Designing a minibinder against FabZ

The target is the 3-hydroxyacyl-[acyl-carrier-protein] dehydratase FabZ from Planctomycetota: MRWFWVDKFVEFESGTSAKSVKLVSLAEEHLHDHFVGIPVMPHSLVIEGIAQTGGLLVAEHYEFRERVVLAKVSKAIFHFAPVPGDQLTYSVQAHDIREDGAYISATSHCGDKLHGEVEMFFAHLDEQDNNRDLFDTVEYLQLLRMLKIFEVGKKSDGTPIEPPQYMLDEEAAQLSQKEPRSVGDRADNSM

The starting binder has 65 residues: MTEFEKNLEKLAEIFEELDEKLRNGKPAEISVDFSPFLPFSSSFSPDDFSLVIRLLFEYLRRRRR

Modelled complex:
Amino acid sequence: MRWFWVDKFVEFESGTSAKSVKLVSLAEEHLHDHFVGIPVMPHSLVIEGIAQTGGLLVAEHYEFRERVVLAKVSKAIFHFAPVPGDQLTYSVQAHDIREDGAYISATSHCGDKLHGEVEMFFAHLDEQDNNRDLFDTVEYLQLLRMLKIFEVGKKSDGTPIEPPQYMLDEEAAQLSQKEPRSVGDRADNSM
Amino acid sequence: MTEFEKNLEKLAEIFEELDEKLRNGKPAEISVDFSPFLPFSSSFSPDDFSLVIRLLFEYLRRRRR
Repeated sequence: MRWFWVDKFVEFESGTSAKSVKLVSLAEEHLHDHFVGIPVMPHSLVIEGIAQTGGLLVAEHYEFRERVVLAKVSKAIFHFAPVPGDQLTYSVQAHDIREDGAYISATSHCGDKLHGEVEMFFAHLDEQDNNRDLFDTVEYLQLLRMLKIFEVGKKSDGTPIEPPQYMLDEEAAQLSQKEPRSVGDRADNSM
Repeated sequence: MTEFEKNLEKLAEIFEELDEKLRNGKPAEISVDFSPFLPFSSSFSPDDFSLVIRLLFEYLRRRRR
């Protein structure tokens, strides 16, 4: 199951900040799980959406080579419950990105209305020798493209963020393995 | 009930209380430390920045049956 709690990035500044959106749709089954006849967005999933936004900002700093996970929500304050038809805008700011973790502050807005204020700490996962491929690089690249990171992302010098070369190389290699090779004569001596 | 499932139930109660306050028009505040849960994870996907929240979501869906 794909686990998306953001729909796209609308701003992404490498090492600094990002902004994403999440549309609250009445069709979403999880809105109906809390209160009979009163669909509401669960705030655990708001936190997950903010974590996806901040986690990708931290991961981009390391060219997506390292797996980051949410380790702590030190503070989360929410002022109201979003309902179907609302659009949440998540704005995240990186304060400290280090080799062992990261500190992110964030807000959630519904239009001009402040919905929530969140502080998060991310940790880096240690890879085991047998788990170097914790996730598929090409699937990760597809995720990044679906979330529009490379369409809106900017480096500190204002130039666009591009997919890391190692991800593009893996994508190219995977496509070559999927395409059937012609079994016709390719021998040089046949000419 | 396993210790991991007991801890998930405690998290469920925290978030259920949070959402109930907000439904009743009251602002609400929480703090959660996920680090004790991280050693129980054997793998992660690019979609999972908070594996514990995904496990909590799936646990709550089963419990409502």

The binder's first helix lies against target H43 and F78, and its strand pairs with the target strand running from V73 to F78. A long binder loop passes target R67, L70 and Q52, and the second helix faces target W3, H30 and D33. Every structure and binding outcome described here comes from computational prediction, not measurement.

Each design carries a pair of binder mutations and is compared with the parent sequence, meaning the best design so far. At first this is the starting binder.

1. What happens with A to V at position 28 and D to E at position 33? Predicted binding is reduced. In the binder's strand, V28 keeps alanine's backbone hydrogen bond with target F78, while the longer E33 reaches target K72 to form a salt bridge. Elsewhere, binder R61 loses its salt bridge with target D33, which may offset that gain.

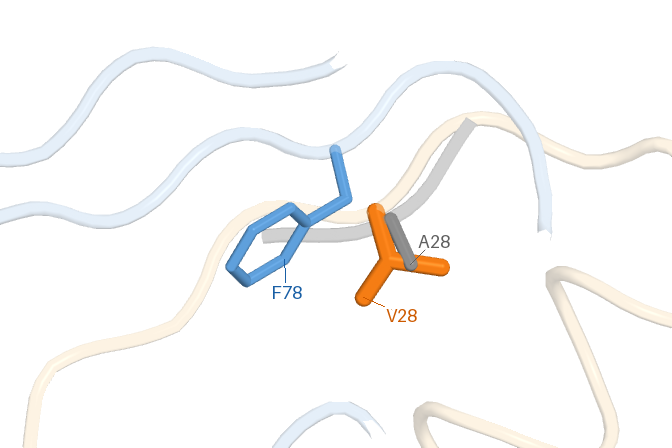
A to V at binder position 28 beside target F78, with the old side chain gray, the new one orange and target residues blue. Here and below, any dashes link polar atoms that lie close in one sampled model; the text counts only contacts that most of the models share.

2. How does the binder fare with D to N at position 19 and F to Y at position 34? This design is expected to reduce affinity. In the first helix, the uncharged N19 still bonds to the backbone of target H43 but loses aspartate's bond to its side chain and the contact with target H34 and P42. In the loop, Y34 stays against target L70 and A71 but leaves K72. Either mutation could be responsible.

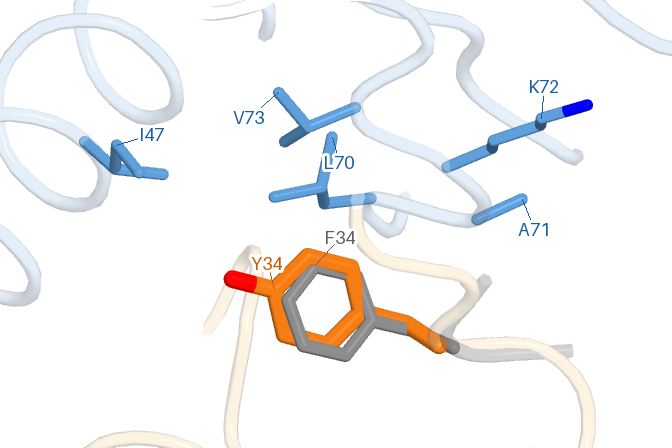
F to Y at binder position 34, with target I47, L70, A71, K72 and V73.

3. What follows from D to W at position 47 and R to N at position 64? Predicted binding is essentially unchanged, and the parent sequence stays. Loop residue 47 trades a salt bridge with target R2 for ring contacts with target W3, F4, Q52 and L143. In the second helix, the shorter N64 only grazes target D33, where arginine makes a hydrogen bond. Gains and losses may cancel.

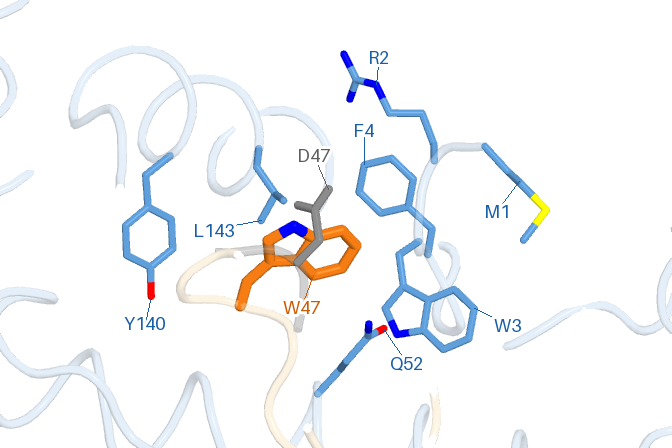
D to W at binder position 47, with target R2, W3, F4, Q52 and L143.

4. What about E to G at position 20 with L to M at position 22? Predicted binding is reduced. M22 keeps leucine's place against target H43, F78, H79 and F80 and adds A81, while G20 gives up only a faint touch on target F35. The contacts do not explain the result, though glycine can destabilize a helix such as this one.

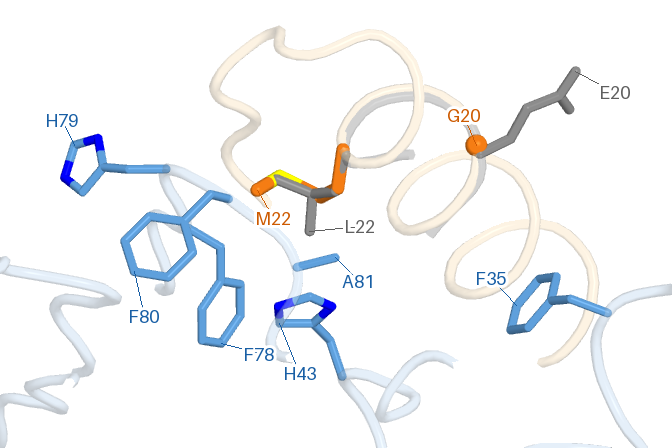
L to M at binder position 22 and E to G at position 20, with target F35, H43, F78 and F80.

5. How do L to H at position 22 and D to Y at position 47 compare with the parent sequence? They are expected to reduce affinity sharply. H22 adds hydrogen bonds to the target backbone from H79 to A81, and Y47 replaces the salt bridge to target R2 with a hydrogen bond. Meanwhile, binder F15 loses contact with target H43. A polar ring may be poorly suited to leucine's aromatic surroundings, but its effect is not isolated.

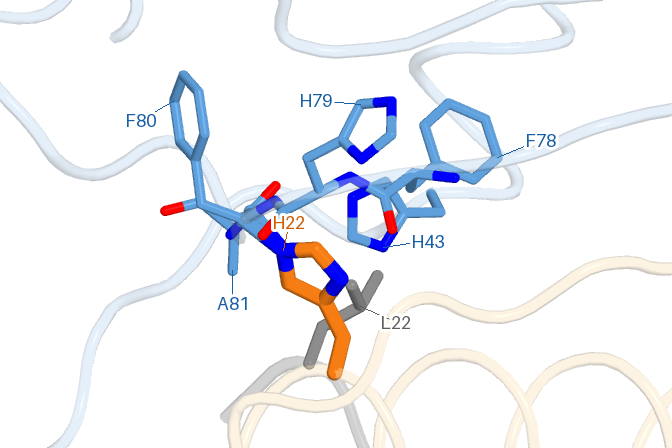
L to H at binder position 22, with target H43, F78, H79, F80 and A81.

6. What if F to L at position 15 accompanies F to L at position 57? Predicted binding is greatly reduced. F15 rests against target H43, S44 and I47, whereas the smaller leucine merely brushes the last two. In the second helix, L57 keeps target W3 and L45 but loses H30. Thinner packing is a plausible cause.

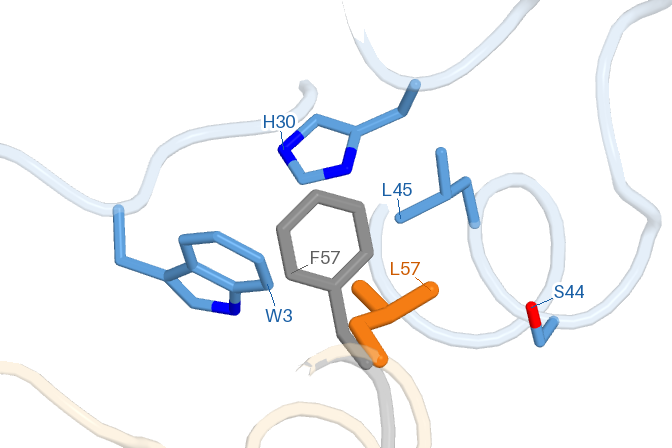
F to L at binder position 57, with target W3, H30, S44 and L45.

7. What comes of D to E at position 19 and F to E at position 57? Predicted binding is improved, and this design becomes the parent sequence. The longer E19 preserves the hydrogen bonding to target H43 and now lies against target H34, F35 and H43. E57 leaves target W3 but keeps H30 and L45 and gains a hydrogen bond to target S44, despite the like charge of target D33 nearby. Position 57 therefore seems not to require a ring, although the mutations share the credit.

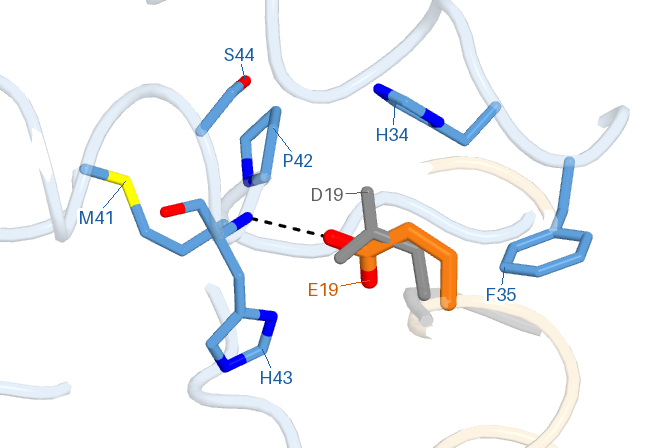
D to E at binder position 19, with target H34, F35, P42 and H43.

8. What is the effect of D to F at position 47 and S to G at position 50? Predicted binding is about the same, so neither is kept. F47 gives up aspartate's hydrogen bond to the backbone of target W3 and enters a hydrophobic patch including target F4, L56, L143 and L147. G50 loses serine's side-chain bond to target E48 but reaches that residue through its backbone. The added nonpolar contact brings no evident net gain.

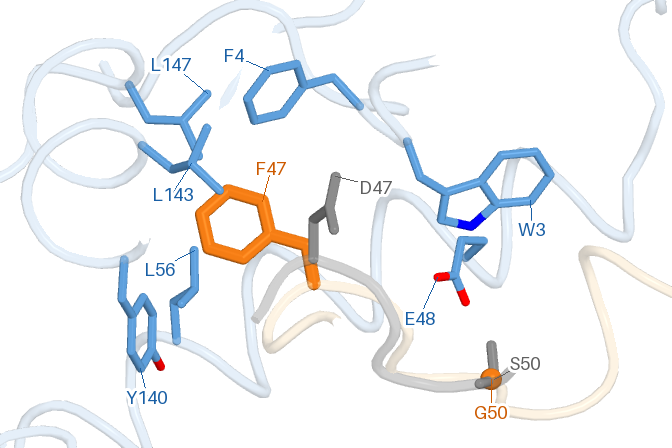
D to F at binder position 47 and S to G at position 50, with target F4, E48, L56, L143 and L147.

9. Where do I to V at position 30 and F to Y at position 34 lead? The pair is expected to reduce affinity. V30 retains its backbone pairing with target A76, and Y34 matches phenylalanine's contacts with target L70 and A71. Binder D47 loses a backbone bond to target Q52, but the local contacts offer little explanation. Tyrosine's hydroxyl, also present in design 2, may be unwelcome here.

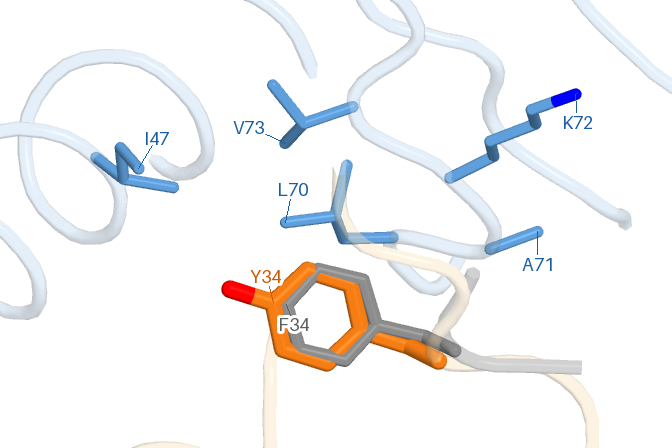
F to Y at binder position 34, with target I47, L70, A71, K72 and V73.

10. What results from F to L at position 15 and A to E at position 28? Predicted binding is greatly reduced. In the parent sequence, F15 meets target H43, S44 and I47, and A28 pairs with target F78. The new complex is too uncertain for its contacts to be read. Together with design 6, this suggests that position 15 needs its ring, though the new charge in the strand could also matter.

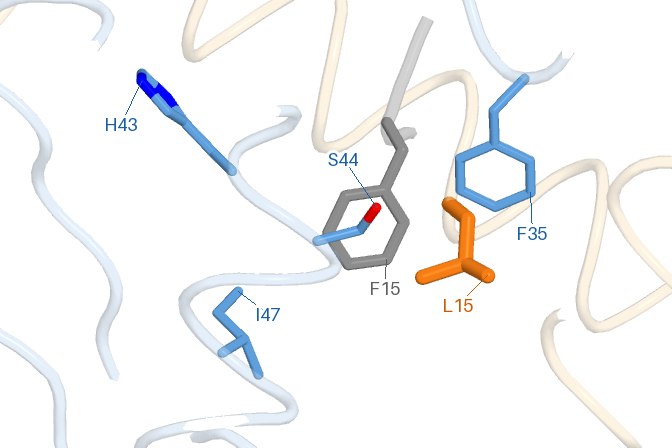
F to L at binder position 15, with target F35, H43, S44 and I47.

11. How does the binder respond to P to T at position 27 and S to A at position 41? These mutations are expected to enhance affinity, and both enter the parent sequence. Just before the strand, proline only skims target F78 and H79, whereas threonine makes a hydrogen bond to H79. Position 41 exchanges a faint contact with target L125 for a backbone bond to target R67. Binder F49 also gains a backbone bond to target E48, while binder D47 shifts from target W3 back to R2. Better anchoring of the loops may explain the gain.

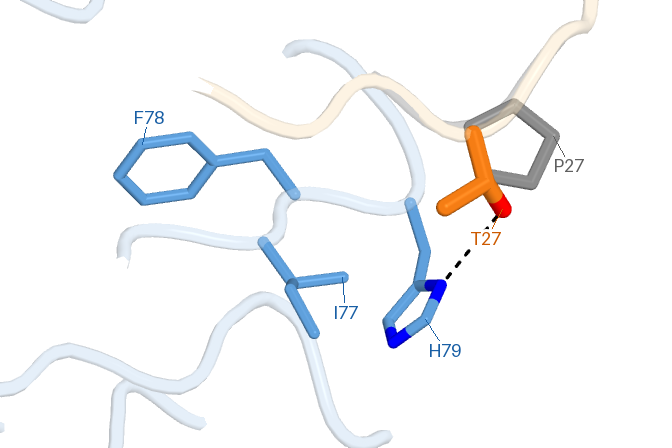
P to T at binder position 27, with target I77, F78 and H79.

12. What happens with P to G at position 46 and D to F at position 47? Predicted binding is reduced. P46 sits against target F135, which glycine hardly reaches. F47 finds hydrophobic partners, including target F4, L56 and L147, but forfeits the salt bridge with target R2. Since F47 is tolerated in design 8, losing the rigid proline is the likelier cause, though the parent sequence has since changed.

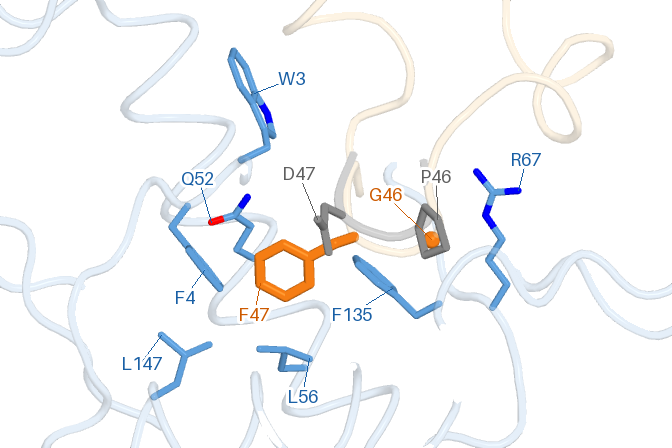
D to F at binder position 47 and P to G at position 46, with target F4, L56, R67, F135 and L147.

13. And D to F at position 47 combined with R to L at position 54? A reduction in affinity is expected. F47 again swaps the salt bridge with target R2 for hydrophobic contacts. In the second helix, L54 touches target W3 as arginine does and adds target M1, but binder F49 loses its bond to target E48. Arginine's charge may suit the aromatic W3 better than leucine does.

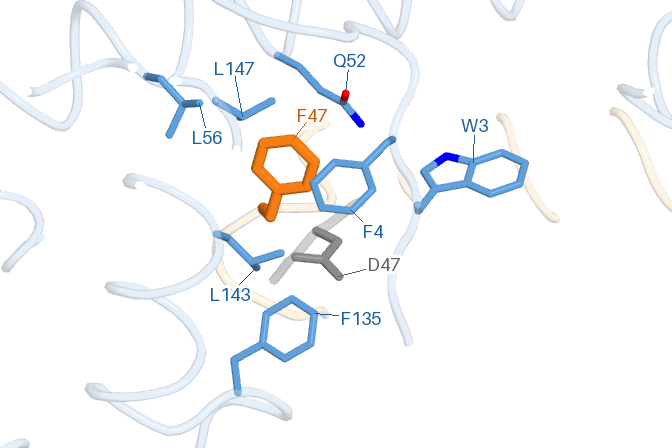
D to F at binder position 47, with target W3, F4, Q52, L56, L143 and L147.

14. What do P to G at position 46 and F to P at position 49 do? They reduce predicted binding. G46 leaves target F135 and bonds to target R67 through its backbone. P49 still pairs with target L70, but loses phenylalanine's contact with target G55 and L56. Lacking a backbone NH, proline also cannot donate a hydrogen bond to target E48. Both mutations may weaken the loop's hold.

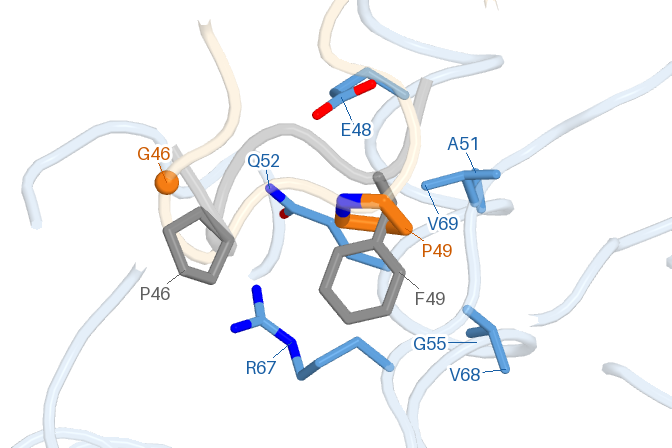
F to P at binder position 49 and P to G at position 46, with target E48, A51, Q52, G55 and R67.

15. What about P to G at position 46 with R to L at position 54? Predicted binding is reduced by a wide margin. G46 loses target F135 and only grazes L134, while L54 remains against target W3. Binder S45, D47 and F49 lose their backbone bonds to target R67, Q52 and E48, respectively. The damage appears to spread along the loop, and a new salt bridge from binder D48 to target R67 does not make up for it.

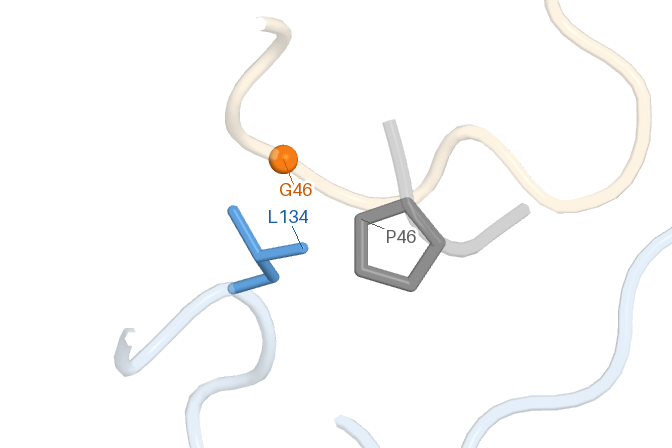
P to G at binder position 46 near target L134, with the old binder laid onto the new pose.

16. How do S to G at position 50 and R to L at position 54 fare together? They are expected to reduce affinity substantially. Unlike in design 8, G50 finds no replacement for serine's bond to target E48. L54 still meets target W3, but binder D47 and F49 again lose their backbone bonds to the target. Binder F49 loses its bond to target E48 in every design with L54, hinting that R54 helps organize the neighboring loop.

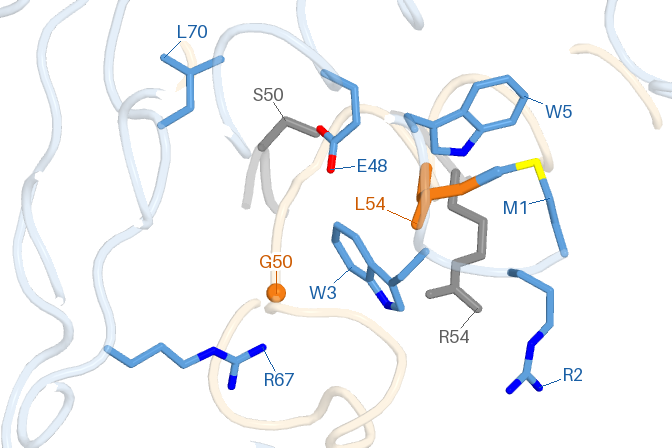
R to L at binder position 54 and S to G at position 50, with target W3, E48, R67 and L70.

17. What follows from E to L at position 19 and P to L at position 46? Predicted binding is reduced. L19 lies against target H34, F35 and V40 but cannot reproduce glutamate's hydrogen bonding to target H43. L46 keeps target F135 and adds E139 and Y140. The lost polar anchor, the loss of proline's rigidity, or both may outweigh the extra packing.

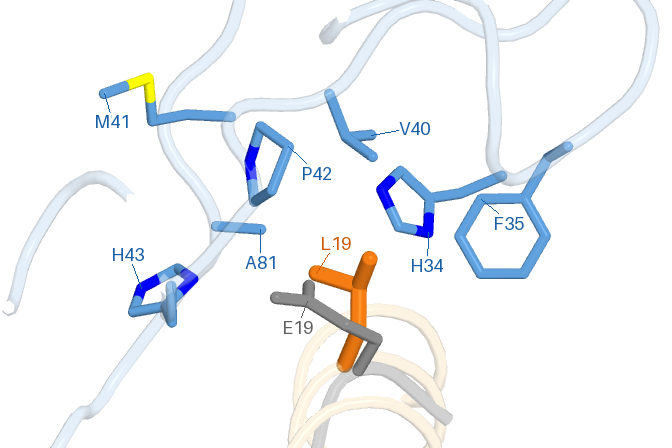
E to L at binder position 19, with target H34, F35, V40 and H43.

The best overall is design 11, which carries E19, T27, A41 and E57. Its predicted binding is greatly improved over the start, and its interface is modelled with confidence.

Its sequence is: MTEFEKNLEKLAEIFEELEEKLRNGKTAEISVDFSPFLPFASSFSPDDFSLVIRLLEEYLRRRRR

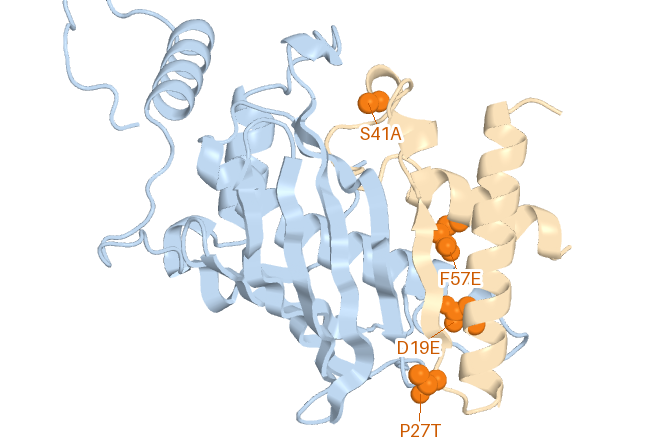
The final complex, with the target pale blue, the binder pale orange and side chains that differ from the start shown as orange spheres.

What does this target want from a binder? Because the mutations come in pairs, preferences at single positions remain inferences. In the binder's first helix, the predictions favor an aromatic F15 against target H43, S44 and I47, an acidic E19 hydrogen-bonded to target H43, and a nonpolar L22 beside target F78 and F80. A polar T27 reaches target H79, and binder residues 28 to 35 supply backbone pairing with the target strand.

In the binder's long loop, the predictions favor F34 against target L70 and A71, a small A41 near target R67, a rigid P46 against target F135, and a bulky F49 against target Q52, G55 and L56. Backbone bonds to target E48, Q52 and R67 appear worth preserving. In the second helix, they favor R54 beside target W3 and a hydrogen-bonding E57 at target S44.

The predictions argue against leucine at binder positions 15 and 54, uncharged replacements at 19, tyrosine at 34 and giving up proline at 46. Aromatic residues at binder position 47 add hydrophobic contacts, but no design containing one improves predicted binding.